Designing a minibinder against Pseudovibrio HigB

The target is the mRNA interferase HigB from an unclassified Pseudovibrio. The site spans strands and neighbouring helices, where lysines and arginines lie alongside a small hydrophobic patch.

Target sequence: MRVNAKRKLREYGDRIPDAKASLDSWYYEAIHTTWNSQSDIEAKYRHASVLKNGRVVFNIAENRHRLVVSLNYKASIVMIKFIGTQEEYDKINAEDV

Starting binder, 63 residues: SNPFAPFKTEKDVLEPAAFLAELRADILADAGLDLDDDERRLNRELLRYIPEFPEYARAFFAQ

The predicted pose of the binder on its target:
């Protein structure tokens, strides 16, 4: 996949060092894998939540952080929509960020 | 071919035009920021599919 708006991951990892290594690992996996459907994500990320309209929520650093992305499988593009703590995630609507 | 070409609507999949609209907004927000070479290159590539984009912002992604 190609990852758009990865600046959001860099800025969050610089501010919240606890997330940095796990975000780097997620990013490395994403750019070295092609996901053709939600099933490919569910097979590798069993705790990921697949939402409507191509959105997926990943758990980062043992569920301490939540990463929301918007996917286009045909284009192989992952768009970073939100990265935050579990507390911050509880205050947003993942379908609207 | 164009990976953003219209297709039959499927549930749980964002329409290509709606995805491009979100992408346009994110690329526009990156304009003038300190991006790495990979980020700039990807934005420049994706702008090929976004014909109505501010010219001043396109300049940030040109080399």
């Amino acid at each position: 996949m190609r990852v758009n708006a990865k600046r959001k991951l860099r800025e969050y990892g610089d501010r919240i060092p606890d997330a940095k290594a796990s975000l780097d690992s997620w990013y490395y996996e994403a750019i070295h894998t092609t996901w053709n459907s939600q099933s490919d994500i569910e097979a590798k990320y069993r705790h990921a939540s697949v939402l409507k309209n191509g959105r997926v929520v990943f758990n980062i650093a043992e569920n301490r952080h939540r990463l929301v992305v918007s996917l286009n499988y045909k284009a192989s593009i992952v768009m970073i929509k939100f990265i935050g703590t579990q507390e911050e995630y509880d205050k947003i609507n993942a379908e609207d960020v | 071919s164009n990976p953003f070409a219209p297709f039959k609507t499927e549930k749980d999949v964002l329409e290509p035009a709606a995805f491009l609209a979100e992408l346009r907004a994110d690329i526009l927000a990156d304009a003038g920021l300190d991006l790495d070479d990979d980020e700039r290159r990807l934005n420049r590539e994706l702008l090929r599919y976004i014909p109505e984009f501010p010219e001043y912002a396109r300049a940030f992604f040109a080399q």

All structures here are computed, and all outcomes are estimated from their interfaces rather than measured.

At the start, binder Phe19, Leu23 and Leu46 cover the patch around target Ile77 and Met79. Binder Glu22, Asp26, Asp30, Asp36, Glu39 and Glu45 form salt bridges with the target's basic residues. Each candidate is made from the parent sequence, the best design so far, and compared with it.

The first candidate changes Leu23 to Val and Asp38 to Glu. Summary for this pair: a large predicted setback. In the binder's first helix, Leu23 rests against target Asn4 and Met79, while the shorter valine reaches only Met79. In the second helix, Glu38 trades a faint contact with target Lys6 for a hydrogen bond to target Tyr27. Lost packing and valine's lower helix propensity are plausible causes, though neither mutation is isolated.

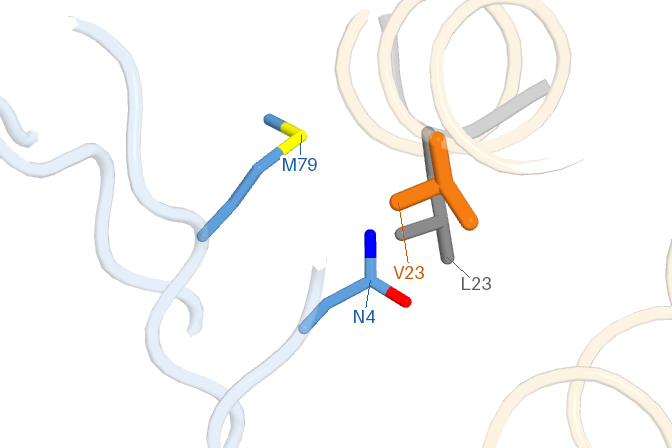
Leu23 to Val beside target Asn4 and Met79, with the old side chain gray, the new one orange and target residues blue. The close-ups each come from a single predicted structure, whose polar contacts are dashed; a bond that most other predictions lack is treated as absent in the text.

Next, Phe4 to Trp is paired with Leu46 to Phe. If tested, this candidate should come out far behind the parent sequence. Phe4, in the binder's opening loop, lies against target Ala75, but tryptophan finds no lasting partner. In the second helix, Phe46 keeps target Ile77 and adds Arg2 and Asn4, yet binder Asp12, Leu14 and Leu42 all lose contacts. The larger side chains may disturb how the binder sits.

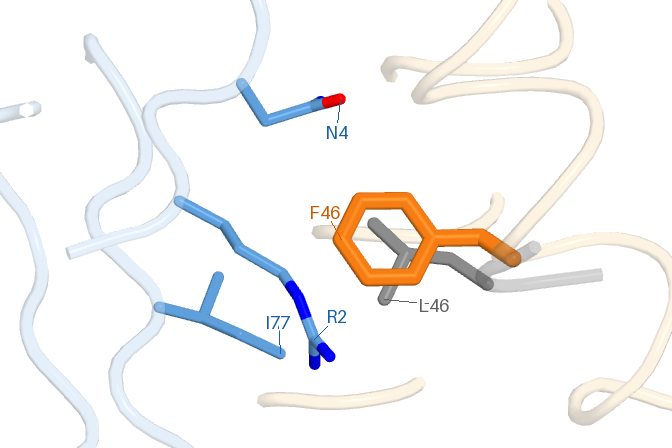
Leu46 to Phe with target Arg2, Asn4 and Ile77.

Another candidate carries Leu14 to Glu and Leu35 to Trp. Note: these mutations are expected to weaken the complex. Position 14, in the first helix, loses its packing against target Asn53. In the loop between the helices, Leu35 leans on target Arg7, whereas tryptophan only grazes Arg7 and Arg10. The bridge from binder Asp26 to target Lys8 also goes, although Asp12 gains one with target Lys74. The leucines may simply fit better, and both stay.

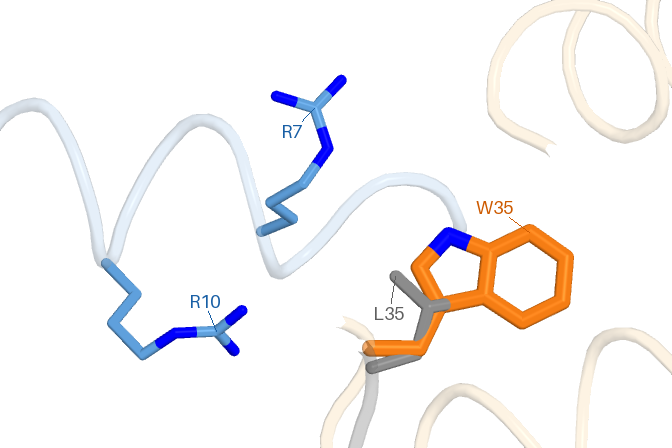
Leu35 to Trp near target Arg7 and Arg10.

The mutations Asp12 to Asn and Leu33 to Lys together boost predicted affinity. In the first helix, Asn12 keeps the backbone hydrogen bond with target Gly54 and adds a hydrogen bond to target Gln38. In the connecting loop, Lys33 lies against target Arg7 as leucine did, presumably through its hydrocarbon stem. Binder Asp36 loses its bridge to target Arg10. The new hydrogen bond may help, but credit cannot be divided. This becomes the parent sequence.

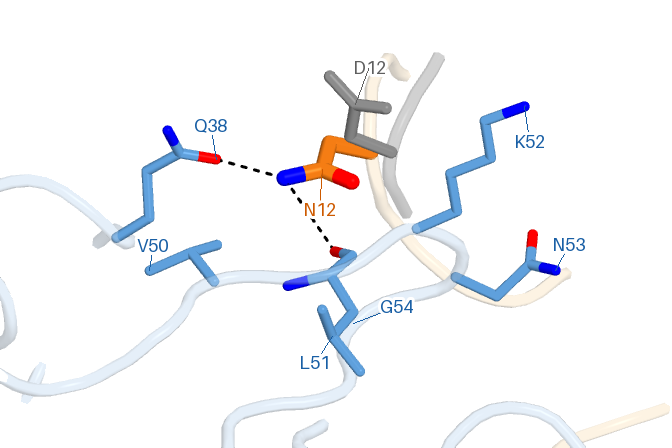
Asp12 to Asn with target Gln38 and the stretch from Val50 to Gly54.

The binder bearing Leu35 to Ile and Glu39 to Pro is predicted to underperform the parent sequence by a wide margin. It cannot be placed reliably, so its contacts are unknown. In the parent, Leu35 touches target Arg7, while Glu39 in the second helix packs against target Lys6 and Arg7, hydrogen bonds to the Arg7 backbone and bridges to Arg10. Proline cannot supply those polar interactions, a likely source of the loss.

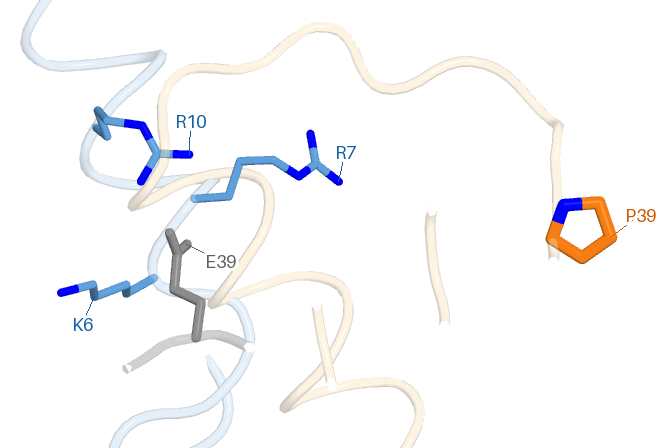
Glu39 to Pro, laid onto the parent's pose, with target Lys6, Arg7 and Arg10.

Summary for Phe4 to Leu, Ile27 to Leu and Glu39 to Arg: a large computed setback. Again no dependable binding arrangement emerges. In the parent, Phe4 contacts target Ala75 and Ile77, and Ile27 in the first helix just brushes target Asn4. Arginine at 39 would put positive charge beside target Lys6, Arg7 and Arg10, so repulsion is a reasonable inference, though the other mutations may contribute.

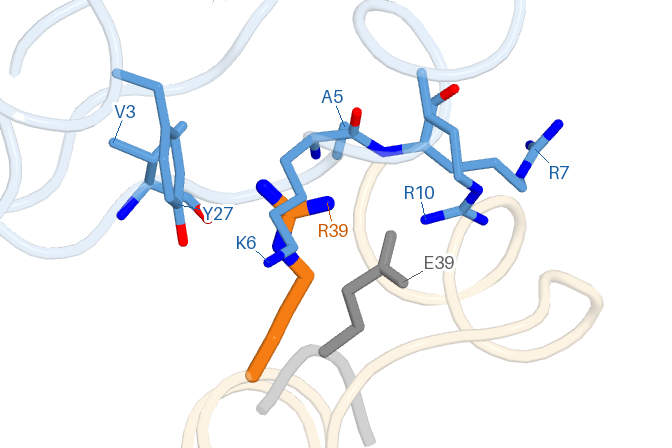
Glu39 to Arg, laid onto the parent's pose, among target residues including Lys6, Arg7 and Arg10.

A candidate with Asn12 to Ser, Asp30 to Thr and Asp36 to Trp should, if tested, fall far behind the parent sequence. Its position on the target is uncertain. The mutations remove the acids that pair with target Arg7 (Asp30, first helix) and Lys6 (Asp36, connecting loop), along with the asparagine that bonds to target Gln38. Giving up negative charge against so basic a surface is probably costly.

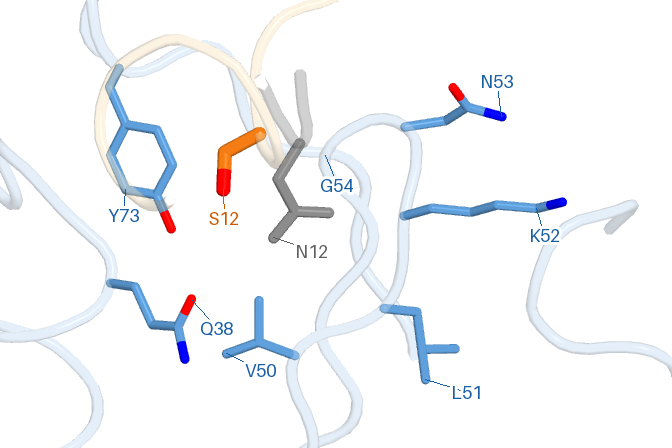
Asn12 to Ser with target residues including Gln38, Gly54 and Tyr73.

Leu23 to Tyr comes with Lys33 to Ala. Note: the pair is expected to weaken the complex greatly. Ala33 still touches target Arg7. Tyr23 keeps target Met79, leaves Asn4, and reaches Ser70 and Lys81, hydrogen bonding to the serine. The binder shifts: its Lys11 gains contacts but approaches the like-charged target Arg55, and its Pro3 and Phe4 come off target Ala75. The ring seems too large for the space leucine fills.

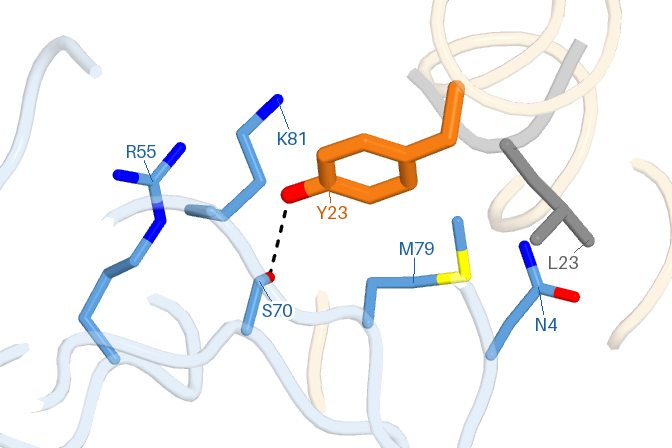
Leu23 to Tyr with target Asn4, Arg55, Ser70, Met79 and Lys81.

The mutations Pro3 to Phe, Val13 to Ala and Ala29 to Glu leave predicted affinity about the same. In the opening loop, Phe3 keeps target Ala75 but loses Lys74. In the first helix, Ala13 retains only a faint touch on target Gly54, while Glu29 gains salt bridges with target Arg7 and Lys8. Elsewhere, new backbone hydrogen bonds appear, but binder Asn12 releases target Gln38. Gains and losses may cancel, and the parent sequence stays.

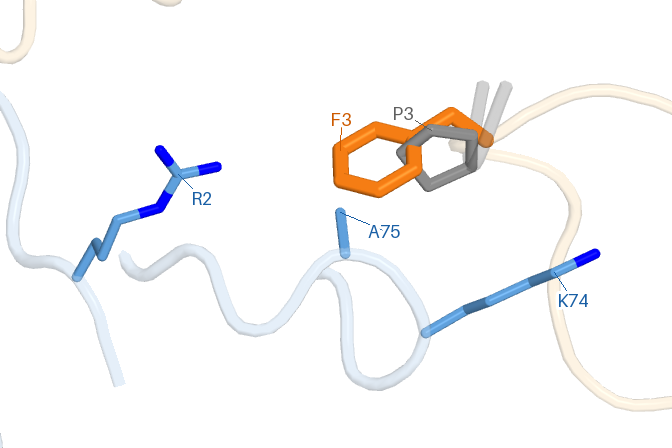
Pro3 to Phe with target Arg2, Lys74 and Ala75.

The binder bearing Asp26 to Glu and Asp36 to Pro is predicted to outperform the parent sequence. Glu26, in the first helix, preserves the bridges to target Lys8 and Lys81 and the contact with Met79. Pro36 gives up the bridge to target Lys6 and settles against Arg10, while binder Asp38 takes over that lysine. Binder Glu22 also gains a hydrogen bond to target Ser70, though some other contacts lapse. Proline may steady the loop, and glutamate may reach its partners more easily. Both are carried forward.

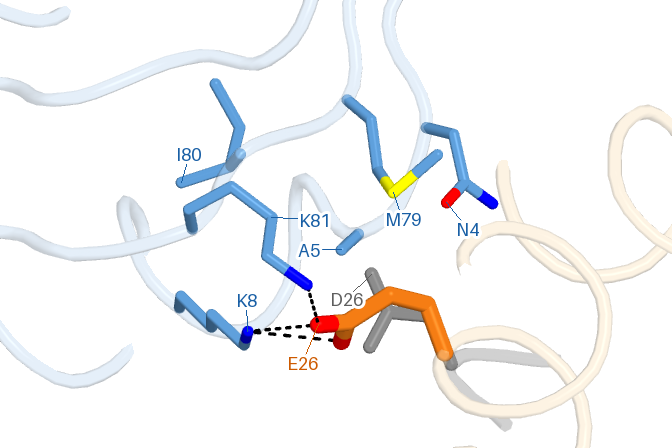
Asp26 to Glu with target residues including Lys8, Met79 and Lys81.

Summary for Ala25 to Arg, Leu28 to Glu and Tyr56 to Phe: a predicted setback. Positions 25 and 28, in the first helix, have no stable target partner before or after, and Phe56 in the second helix gains only a glancing contact with target Ala75. Binder Asp38 loses its bridge to target Lys6, but contacts at the mutated positions do not explain the result.

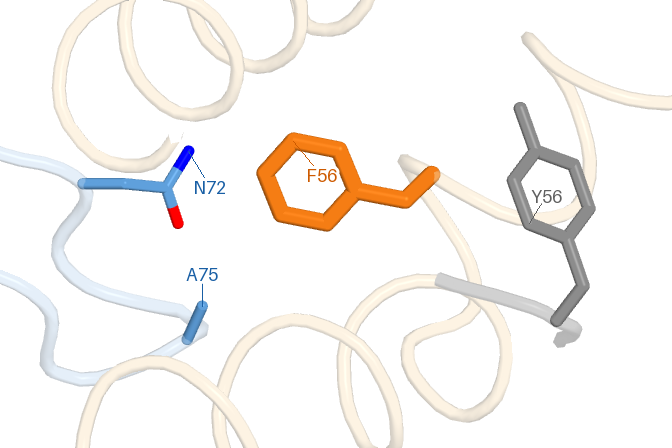
Tyr56 to Phe near target Asn72 and Ala75, with the old binder laid onto the new pose.

If Glu10 to Lys, Lys11 to Glu and Pro54 to Ala are tested together, the candidate should trail the parent sequence. In the first helix, previously unengaged position 11 now packs against and bridges to target Lys52, and makes a backbone hydrogen bond with target Asn53. Position 10 beside it and position 54 in the second helix remain unengaged. The bridge from binder Asp38 to target Lys6 disappears again, which may outweigh the additions.

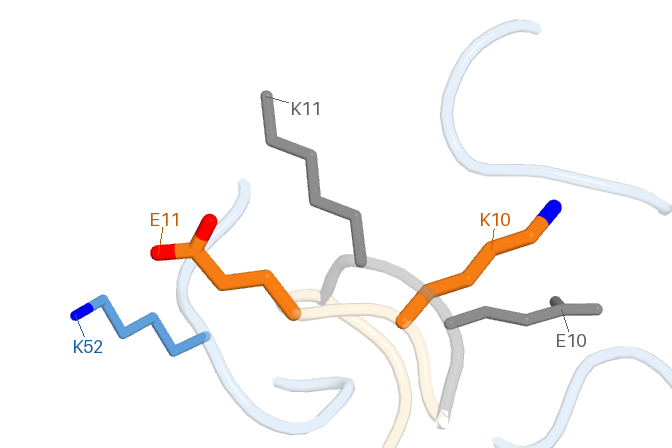
Lys11 to Glu and Glu10 to Lys with target Lys52.

Glu26 to Arg is combined with Tyr49 to Trp. Note: this is expected to weaken the complex severely. No trustworthy placement is found. In the parent, Tyr49 in the second helix only skims target Arg2, whereas Glu26 pairs with target Lys8 and Lys81. Reversing the charge beside those lysines is the likelier cause, although tryptophan's bulk cannot be excluded.

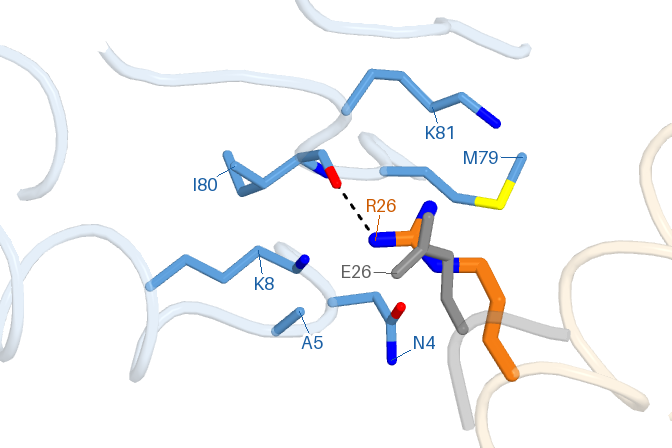
Glu26 to Arg with target residues including Lys8, Met79 and Lys81.

The mutations Glu10 to Lys, Pro16 to Leu and Pro54 to Ala raise modelled affinity. Lys10 and Ala54 make no lasting contact, while Leu16 in the first helix newly brushes target Asn72 and Ala75. Binder Phe7, Asn12 and Leu23 gain packing against target Ala75, Lys74 and Ile77 respectively, as contacts with target Gln38, Asn53 and Gly54 fall away. Lys10 and Ala54 fared worse alongside Glu11, which points to adding Leu16 or keeping Lys11 as the difference. Replacing proline may regularize the helix. This becomes the parent sequence.

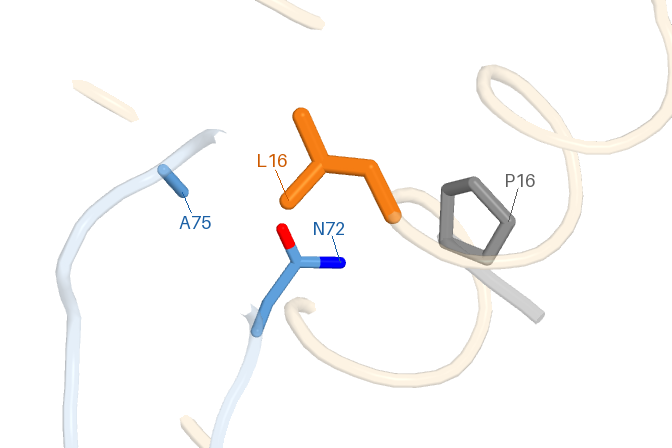
Pro16 to Leu with target Asn72 and Ala75.

The binder bearing Glu55 to Gly and Tyr56 to Phe is computed to perform like the parent sequence. Both positions lie in the second helix and have no persistent target contact before or after, which fits a neutral result. The candidate is set aside.

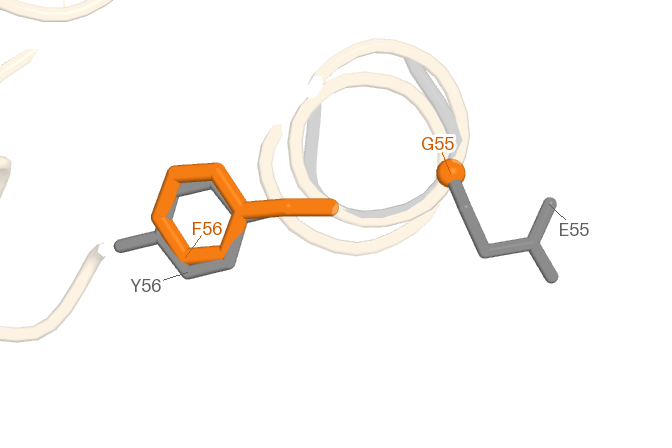
Glu55 to Gly and Tyr56 to Phe, with no target residue close enough to draw.

Summary for Pro51 to Ala and Glu55 to Gly: a predicted improvement. Neither second-helix position engages the target in either form, though binder Leu46 gains packing against target Arg2. Since Gly55 also appears in the preceding neutral candidate, Ala51 is the likelier contributor, perhaps by restoring a helical hydrogen bond that proline cannot donate. Both mutations are kept.

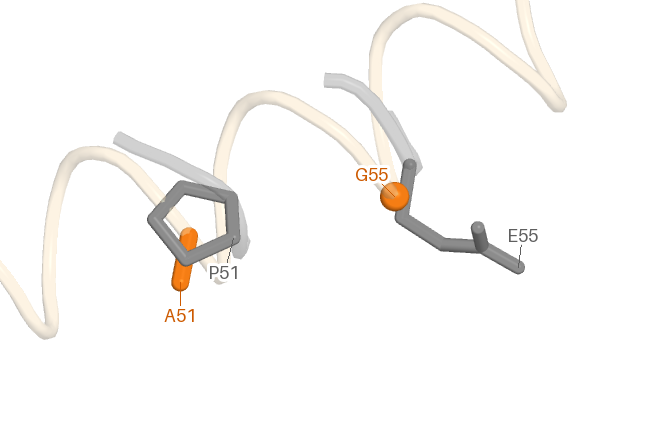
Pro51 to Ala and Glu55 to Gly, with no target residue close enough to draw.

That candidate is the best overall, predicted to be far better than the start, with a confidently modelled interface. Its new residues are Lys10, Asn12, Leu16, Glu26, Lys33, Pro36, Ala51, Ala54 and Gly55.

Final sequence: SNPFAPFKTKKNVLELAAFLAELRAEILADAGKDLPDDERRLNRELLRYIAEFAGYARAFFAQ

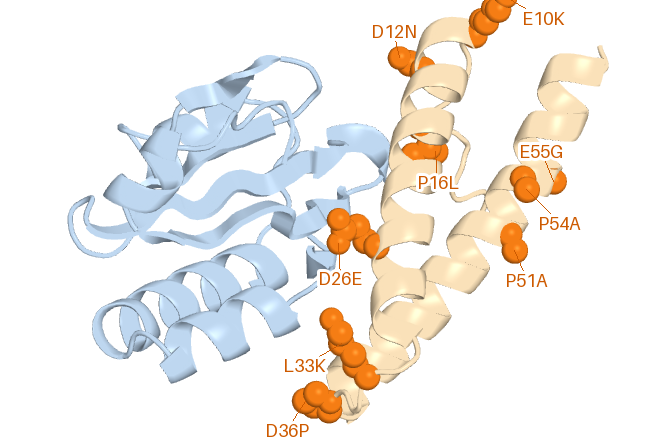
The whole final complex, with the target pale blue, the binder pale orange and side chains that differ from the start as orange spheres.

The predictions favor a hydrophobic centre bordered by acids. Binder Phe19 spreads across target Ser70, Leu71, Asn72, Ile77 and Met79, while leucines at 23 and 46 fit around target Asn4 and Ile77. Among the acids, Glu22 pairs with target Arg55 and Lys81, Glu26 with Lys8 and Lys81, Asp30 with Arg7, Asp38 with Lys6, and Glu39 with Arg10. In the binder's loop, Leu35 and Pro36 offer nonpolar surfaces to target Arg7 and Arg10. Within the helices, the favored designs replace proline with leucine or alanine at 16, 51 and 54.

Because mutations come in groups, lessons about single positions remain inferences. The predictions disfavor candidates with arginine at 26 or 39, proline at 39, or neither acid at 30 and 36 when threonine and tryptophan replace them. They also disfavor valine or tyrosine at 23 and bulkier aromatics at 4, 35 and 46, even where a larger side chain adds contacts.